The target was a HEPN domain-containing protein from Bacteroidales: MMKTKAIGNLDVAGALINKQEENSCTASIHCSYYAVLQYMKYTLAHTDKEPLTYEEQDEQSKGKSSHEYIIVQIKQRIDRPKAAQEFVQTLRELKDMRIDADYSSRQFTVEESLECKQQAEGLIAKLKTYFGNL

The starting binder was a nanobody (VHH): QVQLQESGGGLVQAGGSLRLSCTTSGFTFSDASGSWFRQAPGEEREFVGRIYRSGTIIRYADSVKGRFTISRDNAKNTFYLQMNSLKTEDTAVYYCAALDLDVPKEYWGQGTQVTVSS

Predicted starting complex, target first:
Amino acid sequence: MMKTKAIGNLDVAGALINKQEENSCTASIHCSYYAVLQYMKYTLAHTDKEPLTYEEQDEQSKGKSSHEYIIVQIKQRIDRPKAAQEFVQTLRELKDMRIDADYSSRQFTVEESLECKQQAEGLIAKLKTYFGNL
Amino acid sequence: QVQLQESGGGLVQAGGSLRLSCTTSGFTFSDASGSWFRQAPGEEREFVGRIYRSGTIIRYADSVKGRFTISRDNAKNTFYLQMNSLKTEDTAVYYCAALDLDVPKEYWGQGTQVTVSS
Repeated sequence: MMKTKAIGNLDVAGALINKQEENSCTASIHCSYYAVLQYMKYTLAHTDKEPLTYEEQDEQSKGKSSHEYIIVQIKQRIDRPKAAQEFVQTLRELKDMRIDADYSSRQFTVEESLECKQQAEGLIAKLKTYFGNL
Repeated sequence: QVQLQESGGGLVQAGGSLRLSCTTSGFTFSDASGSWFRQAPGEEREFVGRIYRSGTIIRYADSVKGRFTISRDNAKNTFYLQMNSLKTEDTAVYYCAALDLDVPKEYWGQGTQVTVSS
């Protein structure tokens, strides 16, 4: 379910970008970011590295920033510290672009939206590498 | 209260340079991305560029790439726009905007006029 939602969001991002309209491209940033977030939640629920059920994730993330809780839990489970820091830096940059897309007065171009989708794909590929092809 | 104040606008000849500053207060500067927009008479407001909170990601509109540079100084709570190789088409009111990424909310300055003469 969560894995399917993540893949679906990435497919929707692609479809929105293919419309080549400013509003659709800007909306795709939301889908690209949430694809990664959902894949991280799926990873935490199915990893053998101290799994966290979806209920545990929801209970432990009550408060201001449930996204930050999930990010920290993924970071703690990536064995190589430099890889963990690079993953989180890229992820937080994508999160900031999603906030830009959702709350700013500017529109994203097709090129920017494709870059964000490629970033999301790269982060998901890294999750598969770090967590045994889940 | 949040305040953004642009400065450094004025009259400049084509091919010249100008540096705009956007001094801010009333929010945590390190939690914000900074943007520049411009509006020429009779036109819609146009995105010029954005610097994200890390300072390592900067985006520019195609019309200004290679000529304009955005930077930030967290010690001075200030965003900058360095404009080089100015063209008459760059004539506009330039607005600073800050997006507080934690609230989130976007705040705007009142604008500064840039006039590029031929």

The site combined a helical face, carrying acidic E93, D96 and D100 beside hydrophobic M97 and I99, with the neighboring stretch from Y103 to R106. The nanobody met it with CDR2, CDR3 and some framework aromatics. Numbering is sequential along each chain and follows no antibody scheme. All structures and effects described here came from computational prediction of the interface, not from measurement. Each mutant was built on and compared with the baseline, the best design up to that point.

The first mutant was R53M/S54G/E106V. In CDR2, R53 had formed a salt bridge with target D96 and S54 had grazed target E93, while E106 in CDR3 had hydrogen-bonded to target S104 and S105. The combination was predicted to be strongly damaging. M53 lay against target R92 and bonded to target D96 through its own backbone, G54 still grazed target E93, and V106 lost the serine contacts. Binder S33 and R50 picked up target D96, apparently without making up for the lost polar interactions.

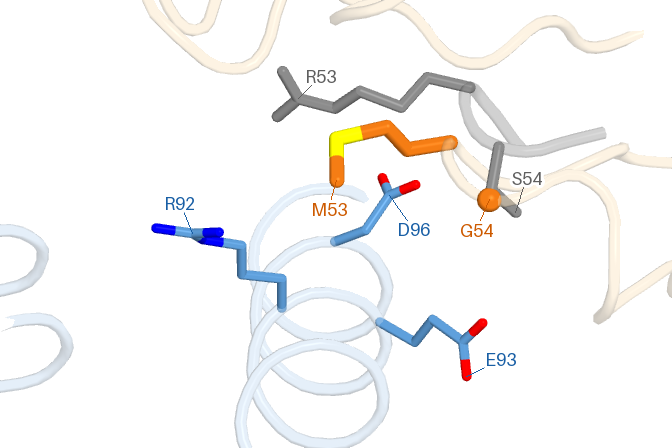
R53M and S54G are shown near target R92, E93 and D96, with old side chains gray, new ones orange and target residues blue. The close-ups each come from a single predicted structure, whose polar contacts are dashed; only those that persist from model to model count as bonds in the text.

P104R replaced a CDR3 proline resting on target I99 and Y103. It was predicted to be tolerated, with no clear change, and the baseline stayed. The arginine kept both contacts and hydrogen-bonded to target Y103, a gain perhaps offset by repulsion from target R98.

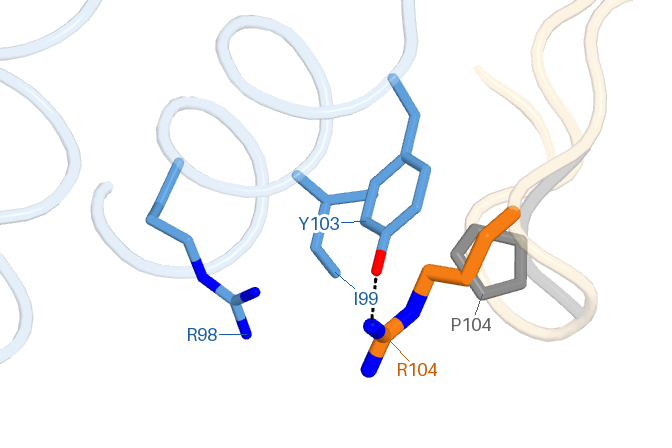
P104R is shown with target R98, I99 and Y103.

R50L/L99R altered two neighbors of target D100. R50 in CDR2 had formed a salt bridge with it, and L99 in CDR3 had packed against it and target I99. The pair was computed to be highly unfavorable. No reliable binding arrangement emerged, so contacts could not explain the result or separate the substitutions.

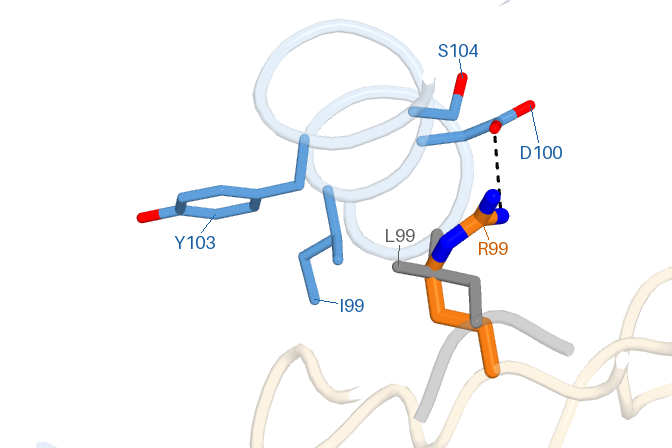
L99R is shown with target I99, D100, Y103 and S104.

In I57D/P104L, the CDR2 isoleucine had leaned on target E93 and M97, and the proline on target I99 and Y103. This mutant was predicted to be severely damaging. L104 preserved the proline's contacts, whereas D57 lost target M97 and put a negative charge beside target E93. That repulsion was a plausible cause, though it was not tested alone.

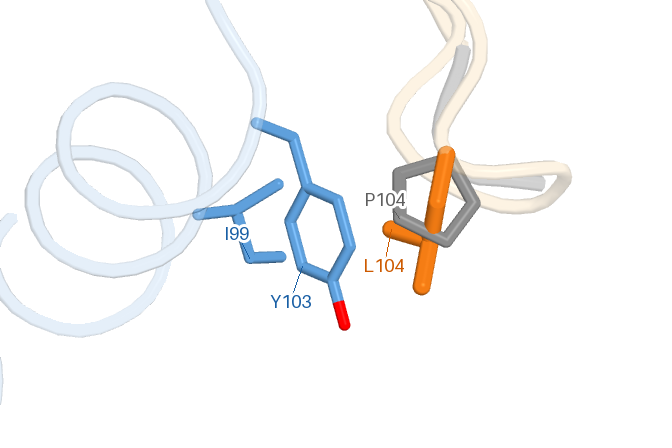
P104L is shown beside target I99 and Y103.

R50K exchanged the arginine that paired with target D100, hydrogen-bonded to target S104 and lay close to target R106. The substitution was computed to be favorable and entered the baseline. Lysine kept the salt bridge, gave up the hydrogen bond and no longer approached the target arginine. Less repulsion between positive charges probably outweighed the lost bond.

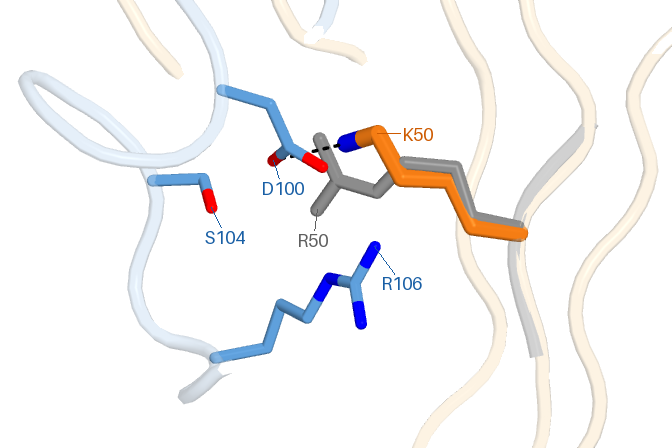
R50K is shown with target D100, S104 and R106.

K50R/Y52L/L101S reversed that substitution opposite target D100 and changed two packing residues. Y52 in CDR2 had covered target D96, M97 and D100 and hydrogen-bonded to target D100 and R106; L101 in CDR3 had touched target D96 and I99. Together they were predicted to be very damaging. The binder could not be placed with confidence, possibly because the smaller side chains at 52 and 101 offered too little packing.

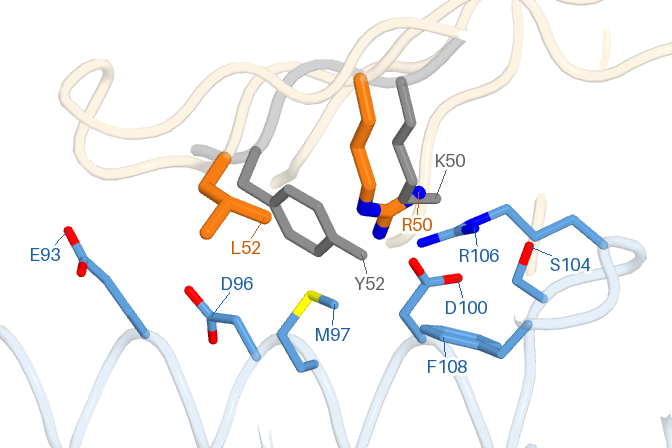
Y52L and K50R are shown amid target residues including D96, M97, D100 and R106.

R53Q put a neutral amide in place of the arginine paired with target D96. It was computed to be strongly unfavorable. Only a hydrogen bond from the binder backbone reached that aspartate, suggesting that the charge pairing mattered.

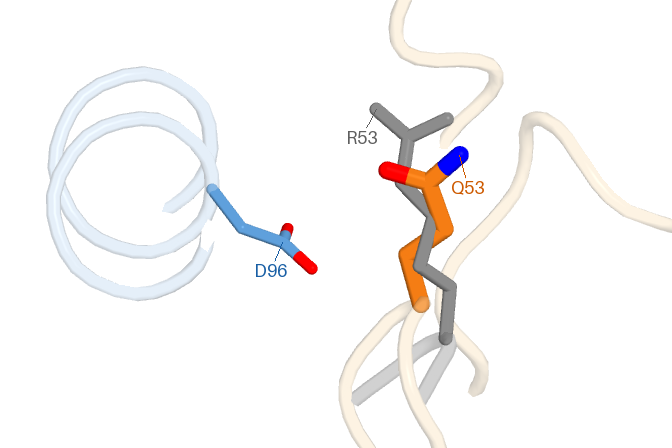
R53Q is shown opposite target D96.

T56S removed a methyl group from a CDR2 threonine hydrogen-bonded to target E93. The effect was computed to be about neutral, and threonine was retained. Serine only brushed the glutamate, so the hydrogen bond seemed to contribute little.

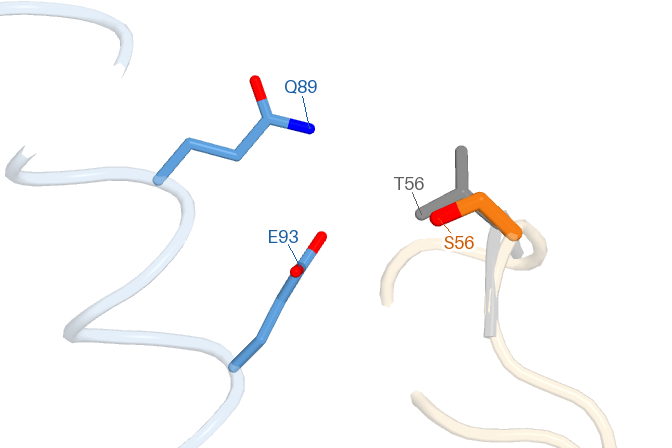
T56S is shown with target Q89 and E93.

Y52V changed just the tyrosine lying across target D96, M97 and D100. This substitution was predicted to be highly damaging. Valine made only glancing contact with target M97, and the bonds to target D100 and R106 vanished. The position appeared to need the ring's reach, its hydroxyl, or both.

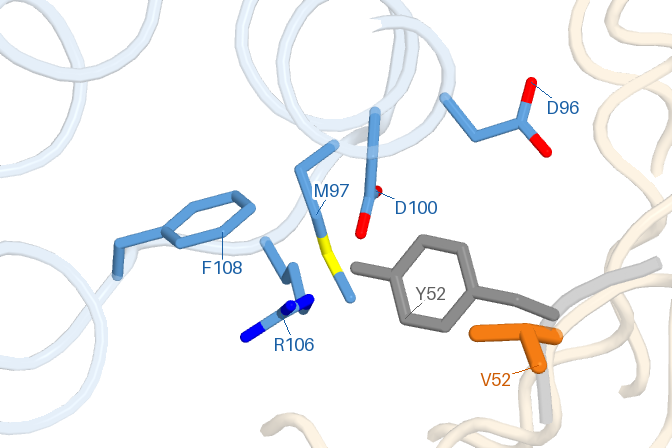
Y52V is shown with target D96, M97, D100, R106 and F108.

G34L/K50R enlarged a CDR1 glycine that had no persistent target contact and restored arginine opposite target D100. The result was computed to be very unfavorable. R50 regained its bond to target S104 and its closeness to target R106, while L34 stayed off the interface. Besides that renewed repulsion, leucine may have crowded the nanobody's own fold, which the contacts could not show.

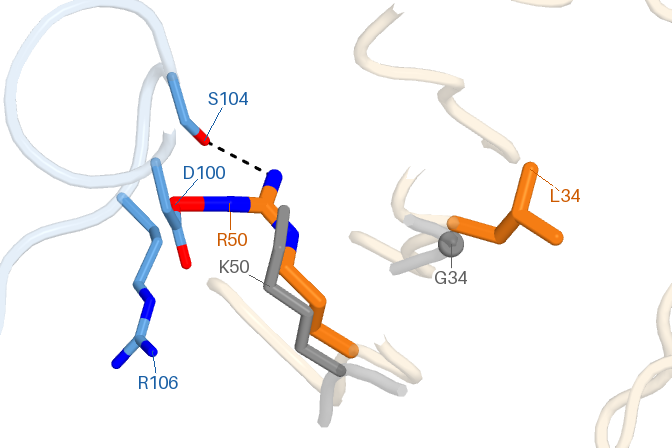
K50R and G34L are shown with target D100, S104 and R106.

T56K/L99Y/P104Q replaced the threonine bonded to target E93, the leucine against target I99 and D100, and the proline against target I99 and Y103. The set was predicted to be severely damaging. No dependable complex was obtained, leaving the cause unresolved.

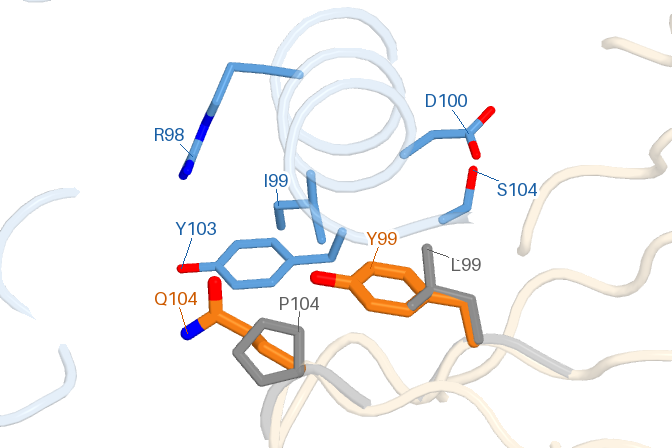
L99Y and P104Q are shown near target I99, D100 and Y103, with the mutant laid onto the earlier design's pose.

R53M offered a long, uncharged side chain where arginine had paired with target D96. On its own, it was computed to be highly unfavorable. Like glutamine, methionine reached the aspartate only through its backbone, so neither polarity nor length seemed to replace the charge in this baseline.

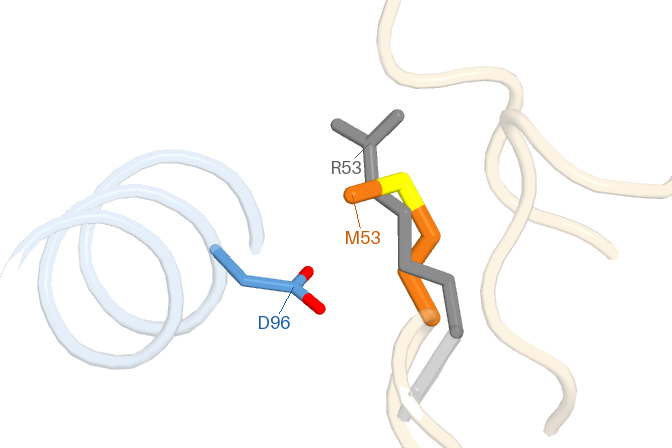
R53M is shown opposite target D96.

K50R/Y52K/P104I changed the lysine paired with target D100, the tyrosine spanning target D96, M97 and D100, and the proline on target I99 and Y103. It was predicted to be strongly damaging. The binder's placement was uncertain, although the earlier Y52V result made loss of the tyrosine a likely contributor.

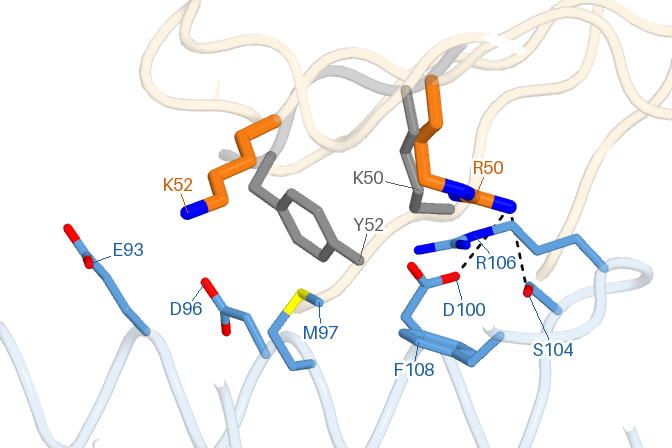
Y52K and K50R are shown amid target residues including E93, D96, D100 and R106.

E106N shortened and neutralized the glutamate that lay against target S104 and hydrogen-bonded to target S105. The substitution was computed to be very unfavorable. Asparagine made no lasting contact, and packing disappeared between binder F37 and target R106 and between binder L99 and target D100. The glutamate had probably anchored this edge of the interface.

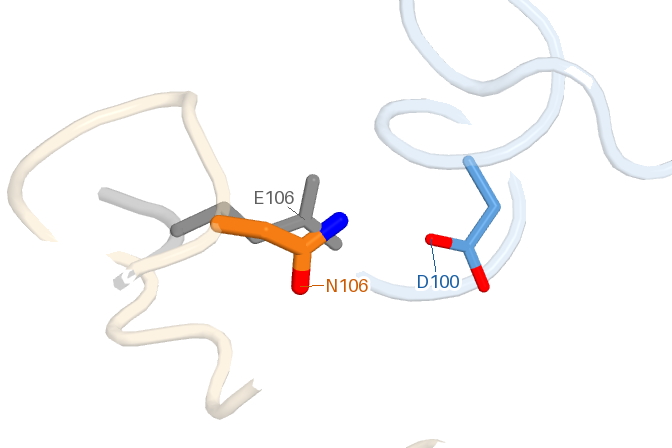
E106N is shown with target D100, with the old binder laid onto the new pose.

T56Q/R59Q placed two glutamines in CDR2, where T56 had bonded to target E93 and R59 had formed salt bridges with target E112 and E115. Predicted to be advantageous, this mutant became the baseline. Q56 scarcely reached target E93, while Q59 stayed against target E112 and hydrogen-bonded to target R106. Binder K65 gained a salt bridge to target E111, although binder D62 also neared that acid. A neutral amide at 59 may have suited its oppositely charged neighbors, but neither substitution was isolated.

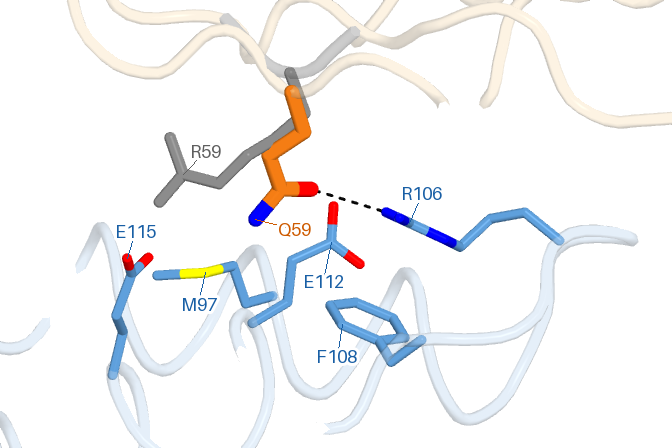
R59Q is shown with target M97, R106, F108, E112 and E115.

R53Q/L99R/P104R removed the arginine paired with target D96 and put arginines where L99 had touched target I99 and D100 and P104 had touched target I99 and Y103. The combination was computed to be favorable and was carried forward. The binder shifted, and R99 formed salt bridges with both target D96 and D100 while lying against target I99. Q53 hydrogen-bonded to target D96, binder D31 paired with target R92, and R104 had no stable contact. R99 plausibly took over the charge pairing whose loss had made R53Q costly alone. Unlike in R50L/L99R, it also had a positive neighbor at binder position 50.

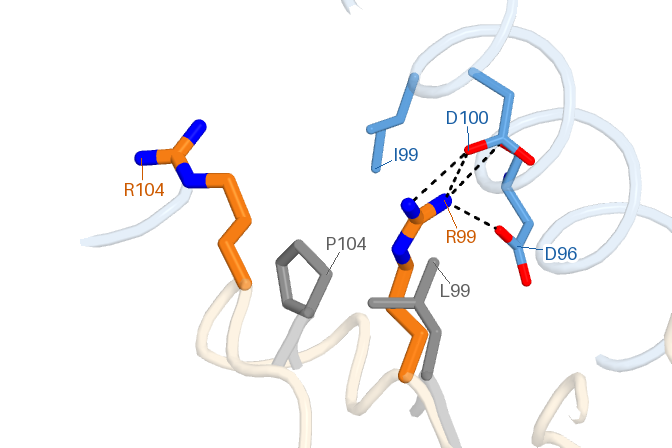
L99R and P104R are shown with target D96, I99 and D100, with the old binder laid onto the new pose.

The best design overall carried R50K/R53Q/T56Q/R59Q/L99R/P104R. It had a confidently modelled interface and was computed to be far more favorable than the start: QVQLQESGGGLVQAGGSLRLSCTTSGFTFSDASGSWFRQAPGEEREFVGKIYQSGQIIQYADSVKGRFTISRDNAKNTFYLQMNSLKTEDTAVYYCAARDLDVRKEYWGQGTQVTVSS

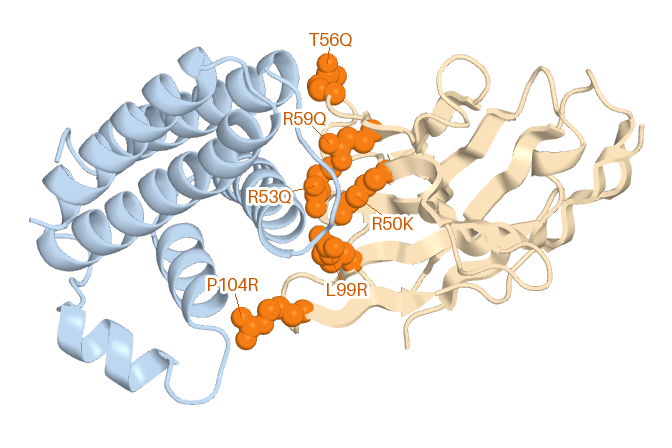
The final complex is shown with the target pale blue, the binder pale orange and side chains that differ from the start as orange spheres.

Above all, the predictions favored positive charge facing target D96 and D100. Lysine was preferred to arginine at binder position 50, supported by an arginine at 53 or, in the shifted arrangement, at 99. They also favored tyrosine at 52, which combined broad packing with a hydrogen bond to target D100. Around this core, the best design kept hydrophobic I57 and L101 against the target helices, set neutral Q59 between target R106 and E112, and paired acidic D31 with target R92. Binder positions 56 and 104 accepted some variation.

The predictions argued against replacing binder Y52, removing the charge at 53 without supplying another, and exchanging binder E106 for a shorter neutral residue while it held target S104 and S105. On the weaker evidence of combined substitutions, they also discouraged leucine at 50, an acid at 57 and bulk at 34.